The target is a thioredoxin domain-containing protein from Candidatus Muproteobacteria, possibly one domain of a longer chain.

Target sequence: MEVSVVKRIKWLAGLLLMMAPMWAAAASPDIVLKGLDGVARNVNEFIGKGQWTVVAIWHSDCPICRRDIHEMAFFHDAHKKAKDAIVLGVSVDGFANKAKAQRFVDEHNLDFTNLIAEPEQIARFGAGRFVGTPTFYIYSPQGELAAKQVGPIGQEDIEQFIKKSDSAARKNG

The starting binder is a 76-residue miniprotein: MKEIAKKIKEKIKEKFGVDAEVIYDDDEENGLIQFEAETDDYYIYFIYNSGKGEFYYSKGDDDSYYPYYYYEFPLD

Here is the predicted structure of the unmutated complex.
């Protein structure tokens, strides 16, 4: 489901660019979530704004998330100056448990934006069911879903995916 | 269908006592395969990363569809 969807989405996005009225590009997801401060934010404030966006779905009790979330902080920091990619964290602790989510953010010094979702909202990021954390969605700078990964992923895996995707887009241009 | 998926289903049966079905297979060498097993009380989800040889599972309890997180489990 996840890798096959990525390949098809990537090819469709390339074809659309070649056929392109610009506003016919895929719409960014329209999902309203709360920040840790309780302020409502739409994920499309981050997705589709000219940067790659890695949406990292995590839970404060998730052992793999606790082990590996620093990889997302490293990725976010590595792209901060160039402004060519960001991480958007989404906790599925639920808003009633925002204190646990806040402690996770503090313990791991996460300096990318983190929003809180109820688990039922995650399938709206696309590509089928949400079945657990960690899960990652990679959106192109145009807001198209380019990849979904269930299970852990590291900074280097994401870097190579983006490089490969950018090379393919230039060749099809 | 995939030989590795069949082997992992057999190991799931041996280690967890459940009959899992493949719910996703990315069809690439070193890819991910996801499994689902239904018990009387909850679902158990499994992920096998064939490239890294890593296996994960997650289950809900009787009172919750959540936990929404995975645990590592050594199959060997």
């Amino acid at each position: 489901m996840e890798v096959s969807v990525v390949k098809r989405i990537k090819w469709l996005a390339g074809l659309l660019l070649m056929m392109a009225p610009m506003w016919a590009a895929a719409a960014s997801p329209d999902i309203v979530l709360k920040g840790l401060d309780g302020v409502a934010r739409n994920v499309n404030e981050f997705i589709g704004k000219g940067q790659w966006t890695v949406v990292a779905i995590w839970h404060s009790d998730c052992p793999i998330c606790r082990r590996d979330i620093h990889e997302m902080a490293f990725f976010h920091d590595a792209h901060k100056k160039a402004k060519d990619a960001i991480v958007l964290g989404v906790s599925v602790d639920g808003f009633a448990n925002k204190a646990k989510a806040q402690r996770f953010v503090d313990e791991h010094n996460l300096d990318f934006t983190n929003l809180i979702a109820e688990p039922e909202q995650i399938a709206r990021f696309g590509a089928g069911r949400f079945v657990g954390t960690p899960t990652f969605y990679i959106y192109s700078p145009q807001g198209e879903l380019a990849a979904k990964q269930v299970g852990p992923i590291g900074q280097e895996d994401i870097e190579q995916f983006i490089k490969k995707s950018d090379s393919a887009a230039r060749k099809n241009g | 269908m995939k030989e590795i998926a069949k082997k992992i289903k057999e190991k799931i049966k041996e280690k967890f006592g459940v009959d899992a079905e493949v719910i996703y297979d990315d069809d690439e060498e070193n890819g991910l395969i996801q499994f689902e097993a239904e018990t009387d009380d909850y679902y158990i989800y499994f992920i096998y990363n064939s490239g890294k040889g890593e296996f994960y599972y997650s289950k809900g309890d009787d009172d919750s569809y959540y936990p929404y997180y995975y645990y590592e489990f050594p199959l060997d």

The site takes in the target's stretch from H59 to R67, its loop from R129 to P134, and its segment from Q149 to D157, with V92, P119 and E120 nearby. All structures and outcomes here are computed, and none is measured. Each candidate makes swaps in the reference, the best binder so far. The first reference is the starting design, which has no reliable placement on the target.

## Candidate 1

Y24->K + Y69->P changes two binder loop tyrosines whose contacts are unknown. The variant is expected to fall short of the reference in binding. It also lacks a dependable pose, so contacts cannot explain the result.

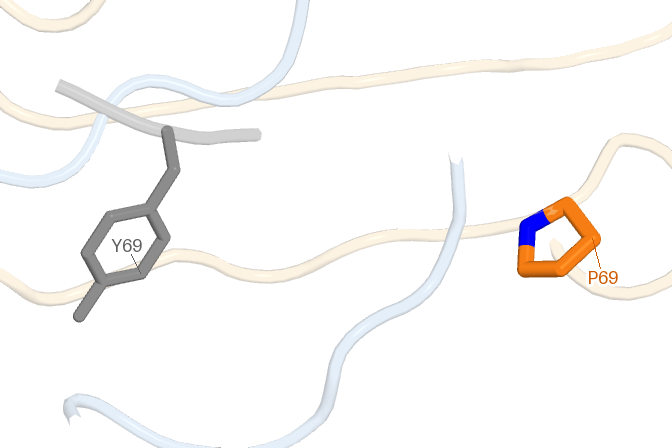
Y69->P, with the old binder laid onto the new pose and no target residue near enough to draw; close-ups show old side chains gray, new ones orange and target residues blue. Here and below, any dashes link polar atoms that lie close in one sampled model; only those that persist from model to model count as bonds in the text.

## Candidate 2

Q34->Y puts an aromatic ring on the binder's second strand, where the glutamine has no assignable partner. The swap seems to disfavor complex formation in the model. Placement stays uncertain, leaving no structural explanation.

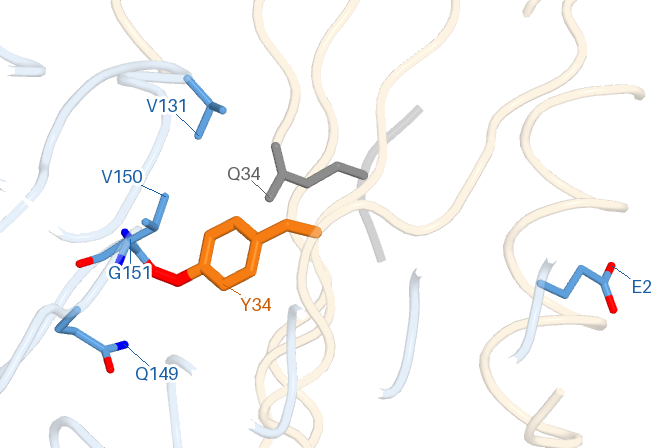
Q34->Y, with target E2, V131, Q149, V150 and G151.

## Candidate 3

L32->I + Y70->F alters a strand leucine and a loop tyrosine, neither with known contacts. This binder is predicted to bind better and becomes the reference.

A defined pose emerges. Binder I32 grazes target Q149, while F70 rests against target G132 and V150 and makes a backbone-to-backbone hydrogen bond with T133. Shedding the hydroxyl may suit this nonpolar patch, though neither swap is tested alone.

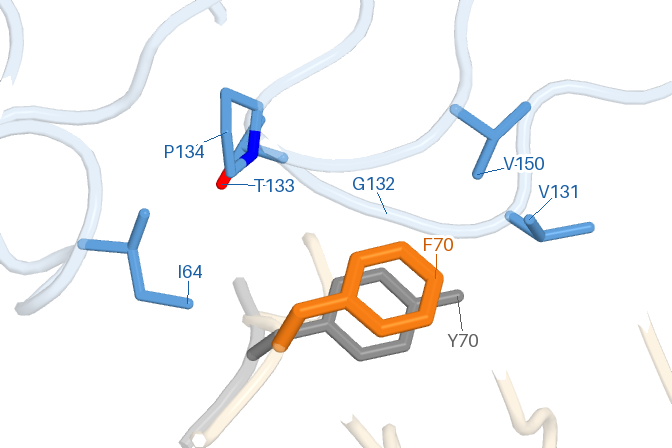
Y70->F, with target I64, V131, G132, T133, P134 and V150.

## Candidate 4

Q34->R + Y56->F changes two strand residues: Q34 brushes target V150, and Y56 lies against target I64 and P152. The variant underperforms the reference in predicted binding.

In a shifted pose, F56 keeps those contacts and adds target G151, but binder Y69 loses its hydrogen bond to target H59. R34 meets target V131 and sits near target R129, so repulsion between the arginines may contribute.

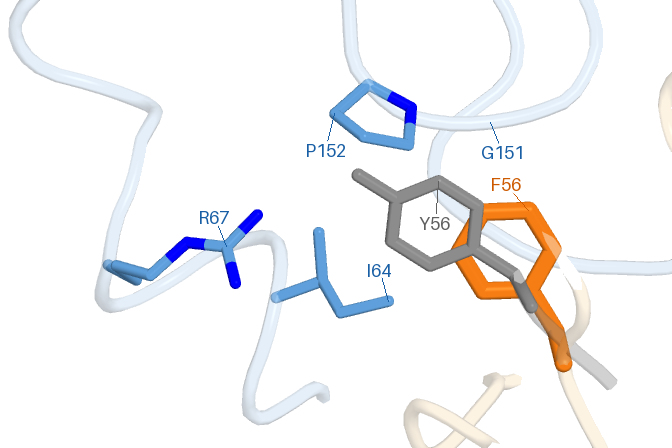
Y56->F, with target I64, R67, G151 and P152.

## Candidate 5

The swaps are I32->V + Y65->E + F70->Y + E72->D. I32 lightly touches target Q149, and Y65 target P119 and E120. F70 sits on target G132 and V150, and E72 forms a salt bridge with target R67.

The variant is expected to fall far short of the reference, and no reliable pose remains. Restoring the hydroxyl at 70 or shortening the acid at 72 could matter, but the effects cannot be separated.

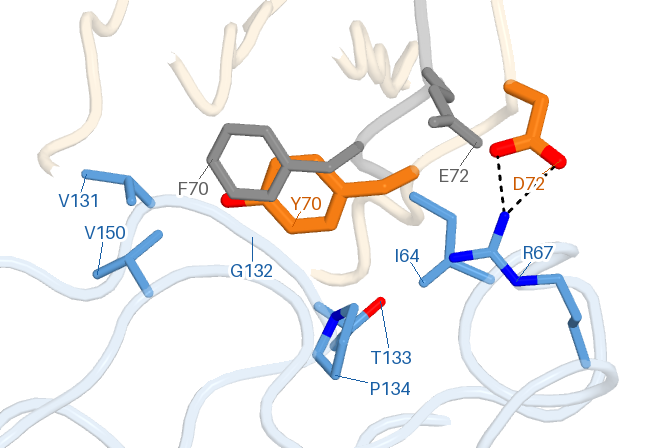
F70->Y + E72->D, with target I64, R67, V131 to P134 and V150.

## Candidate 6

Y65->R + Y68->S + Y71->W + E72->Y rewrites much of the binder's late loop. Y65 skims target P119 and E120, Y68 pairs its backbone with target T133, Y71 leans on target P63, and E72 bridges to target R67.

The set seems to strongly disfavor the modelled complex, and the binder's position becomes uncertain. Perhaps too many supports change at once.

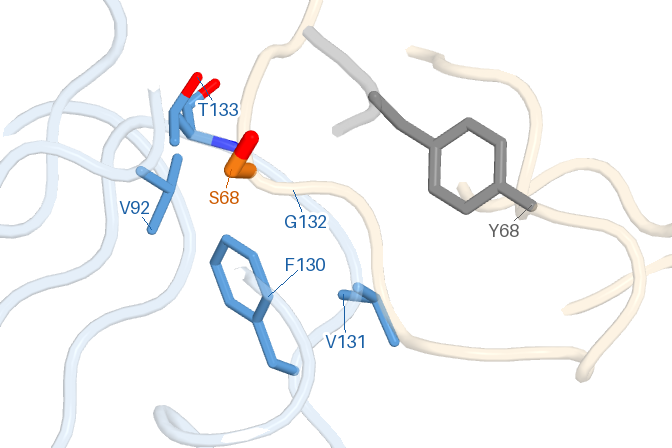
Y68->S, with the variant laid onto the earlier pose beside target V92 and F130 to T133.

## Candidate 7

In I47->L + P67->H + Y68->F + F70->L, I47 starts against target V150 and P67 against target V92. Y68 and F70 both hydrogen-bond to target T133 through the backbone, and F70 also covers G132 and V150.

Predicted binding is much worse, with no trustworthy pose. Three swaps look conservative, but altered shapes, or losing proline's rigidity, might unsettle the backbone pairing.

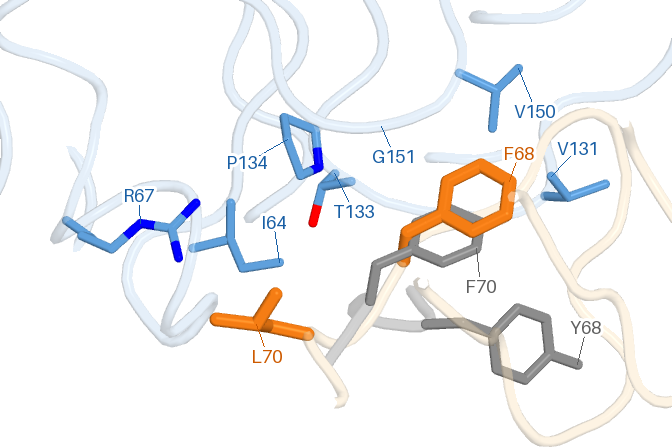
F70->L + Y68->F, with the variant laid onto the earlier pose beside target I64, R67, V131, T133 and V150.

## Candidate 8

Y65->F removes the hydroxyl from a tyrosine in marginal contact with target P119 and E120. The binder is predicted to perform like the reference, which is retained. The pose moves and F65 has no lasting partner, suggesting those marginal contacts contribute little.

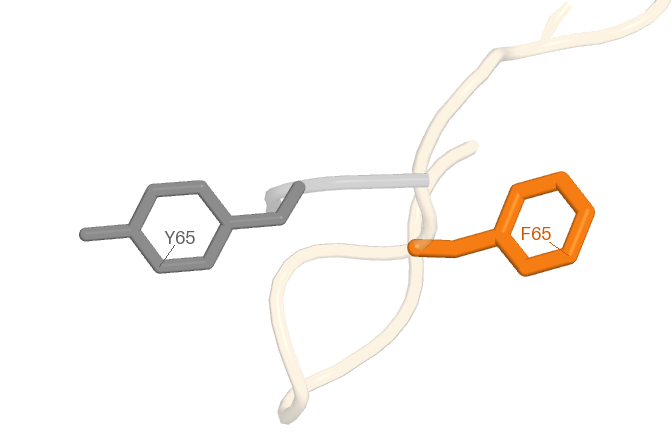
Y65->F, with the old binder laid onto the new pose and no target residue near enough to draw.

## Candidate 9

E72->L replaces the acid paired with target R67. The variant is expected to equal the reference in binding and is not carried forward.

L72 only grazes target I64 and R67, but as the pose adjusts, binder E54 takes over the salt bridge. Binder Y68 gains packing on target P119 and another hydrogen bond to T133, while Y69 loses its bond to target H59. These exchanges may roughly cancel.

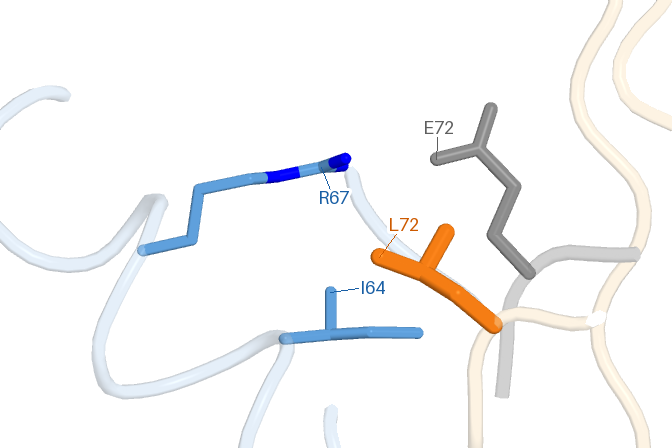
E72->L, with target I64 and R67.

## Candidate 10

The swaps are D27->E + Y45->F + F55->L + Y71->Q. Y45 lies on target V131 and Y71 on target P63, while D27 and F55 make no consistent contact. Together they seem to favor the modelled complex, and this becomes the reference.

F45 stays on V131, and the other three new residues have no stable partner. The binder resettles so that its E54 bridges to target R67 and its Y65 reaches V131. These gains may outweigh binder K52 approaching the like-charged R67 and Y69 losing its bond to target H59. No single swap can take the credit.

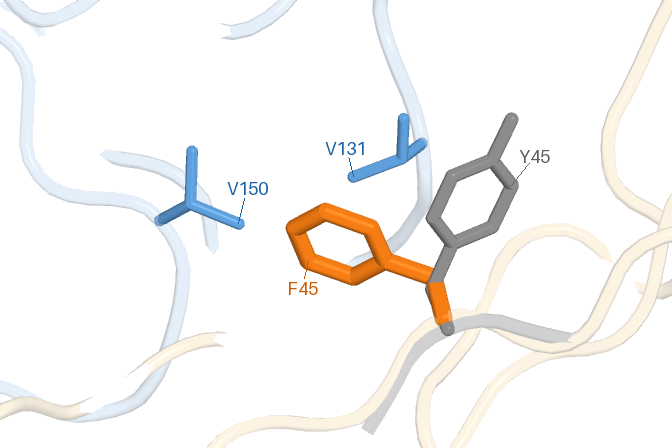
Y45->F, with the old binder laid onto the new pose beside target V131 and V150.

## Candidate 11

Y65->N puts a small polar side chain in place of the ring now resting on target V131. The binder is predicted to bind worse. The pose changes and N65 finds no regular partner, probably because it cannot cover the valine as tyrosine does in this reference.

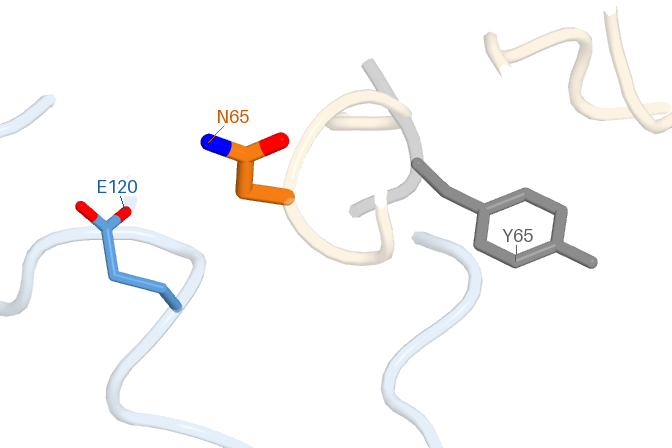
Y65->N, with the old binder laid onto the new pose beside target E120.

## Candidate 12

E54->R reverses the charge of the strand residue bridging to target R67. The variant underperforms the reference in computed binding. R54 holds no contact in the altered pose. The likely cause is trading an attractive ion pair for a positive charge that R67 would repel.

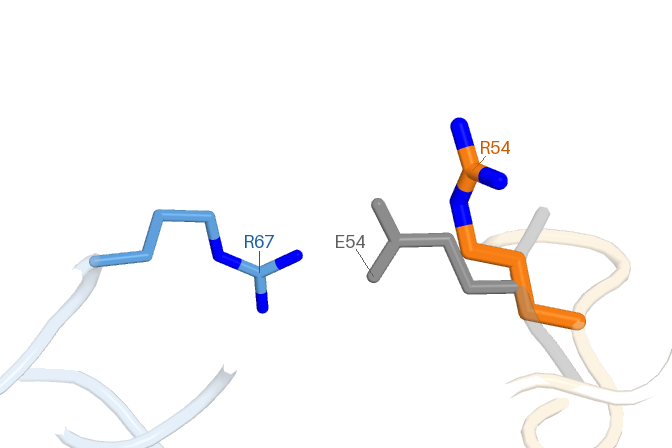
E54->R, with target R67.

## Candidate 13

Y43->F + Y65->W changes one tyrosine with no regular contact and another, Y65, that covers target V131. The variant is expected to fall short of the reference.

Neither new ring engages the target steadily. The repositioned binder gains contacts from its Q34, K52 and Y66 to target R129, D157 and P119, respectively, and K52 leaves target R67. However, it loses the E54 salt bridge and the hydrogen bond from its S58 to the target V131 backbone. Tryptophan may fit poorly here, though it is not tested alone.

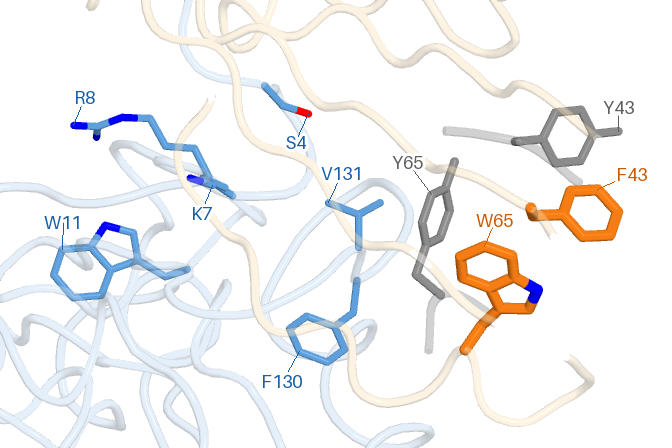
Y65->W + Y43->F, with target S4, K7, R8, W11, F130 and V131.

## Candidate 14

I32->M + Y68->W enlarges two residues. I32 currently has no lasting contact, while Y68 packs against target P119 and makes two hydrogen bonds with T133. The pair seems to disfavor the modelled complex.

W68 keeps those interactions and adds target F130, and M32 brushes target V150. The contacts do not explain the decline.

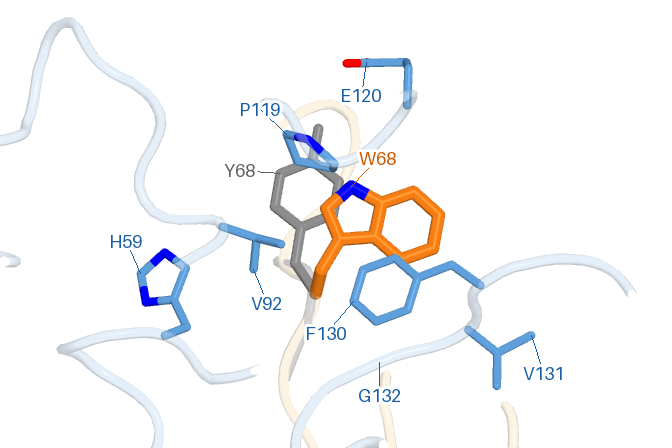
Y68->W, with target H59, V92, P119, E120, F130, V131 and G132.

## Candidate 15

The swaps are E38->D + Y43->F + F45->Q + Y68->R. E38 and Y43 have no steady partners, F45 covers target V131, and Y68 engages target P119 and T133. Predicted binding is far worse.

Q45 scarcely reaches V131, and R68 keeps only the backbone pairing with T133. In the shifted pose binder P67 reaches P119, but binder S58 and Y65 both lose hold of V131. Replacing two aromatic rings with polar side chains plausibly strips away important nonpolar packing.

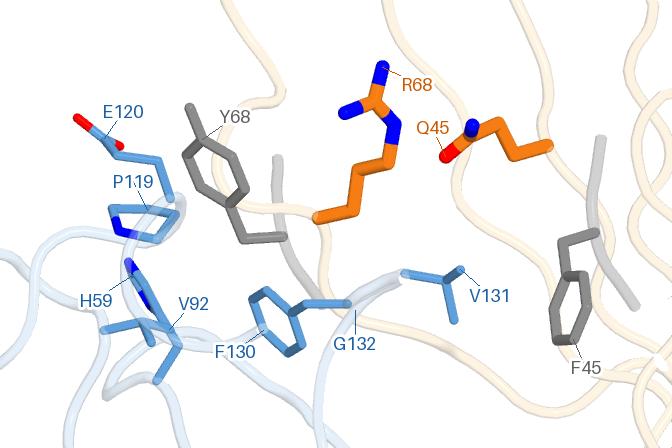
Y68->R + F45->Q, with target V92, P119, E120, F130, V131 and G132.

## Candidate 16

G51->R adds a long, positive side chain at a loop glycine with no consistent target contact. The binder is predicted to outperform the reference by a wide margin and replaces it.

R51 forms a salt bridge with target D157. The pose shifts, letting binder E29 and N30 hydrogen-bond to target Q149, with N30 also meeting I153. The new ion pair probably anchors this edge of the interface.

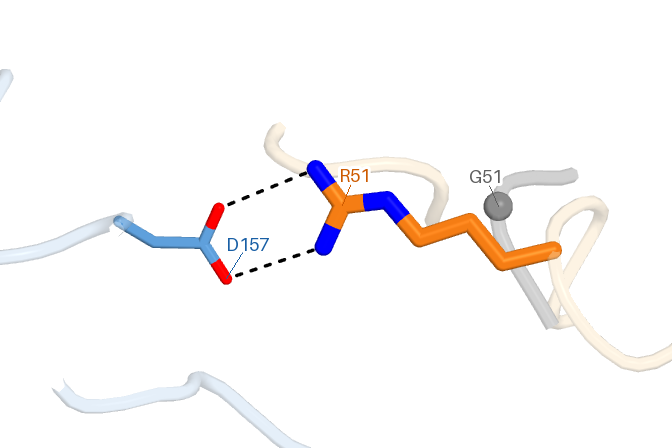
G51->R, with target D157.

## What the target wants

The best design is candidate 16, which has a confidently modelled interface and is predicted to bind far better than the start. It carries D27->E + L32->I + Y45->F + G51->R + F55->L + Y70->F + Y71->Q.

Final sequence: MKEIAKKIKEKIKEKFGVDAEVIYDDEEENGIIQFEAETDDYYIFFIYNSRKGELYYSKGDDDSYYPYYFQEFPLD

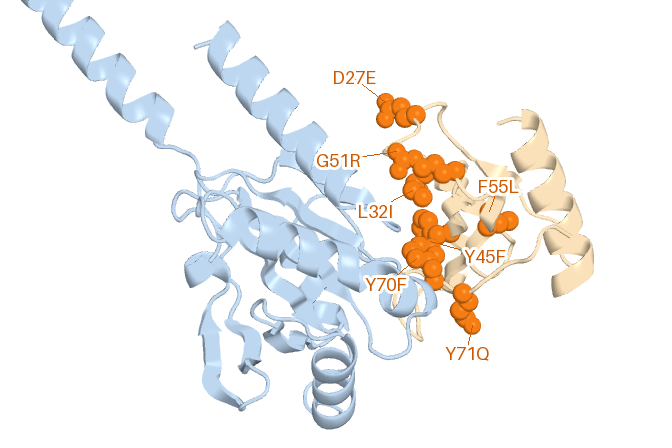
The final complex, with the target pale blue, the binder pale orange and side chains that differ from the start as orange spheres.

The predictions favor a nonpolar center. Binder F45, Y65 and F70 cover target V131, and I47 and F70 meet target V150. Binder I32 rests on target P152, Y56 on I64, Y68 on P119 and F130, and Y69 on H59 and D61 to P63. Hydrogen bonds hold this packing in register, from the binder backbone at 68 and 70 to target T133, and from binder S58 to the target V131 backbone.

Around that center, the predictions favor complementary charges: arginine at binder 51 for target D157, glutamate at 54 for target R67, and glutamate at 36 for target R129. The first two have support from single swaps, while the third rests on the final model alone.

They argue against a positive charge at binder 54 and a small polar residue at 65. Less certainly, because those swaps come in groups, they discourage arginine at 34, polar replacements at 45 and 68, tryptophan at 65 or 68, and changing several contacts of the 65 to 72 loop at once.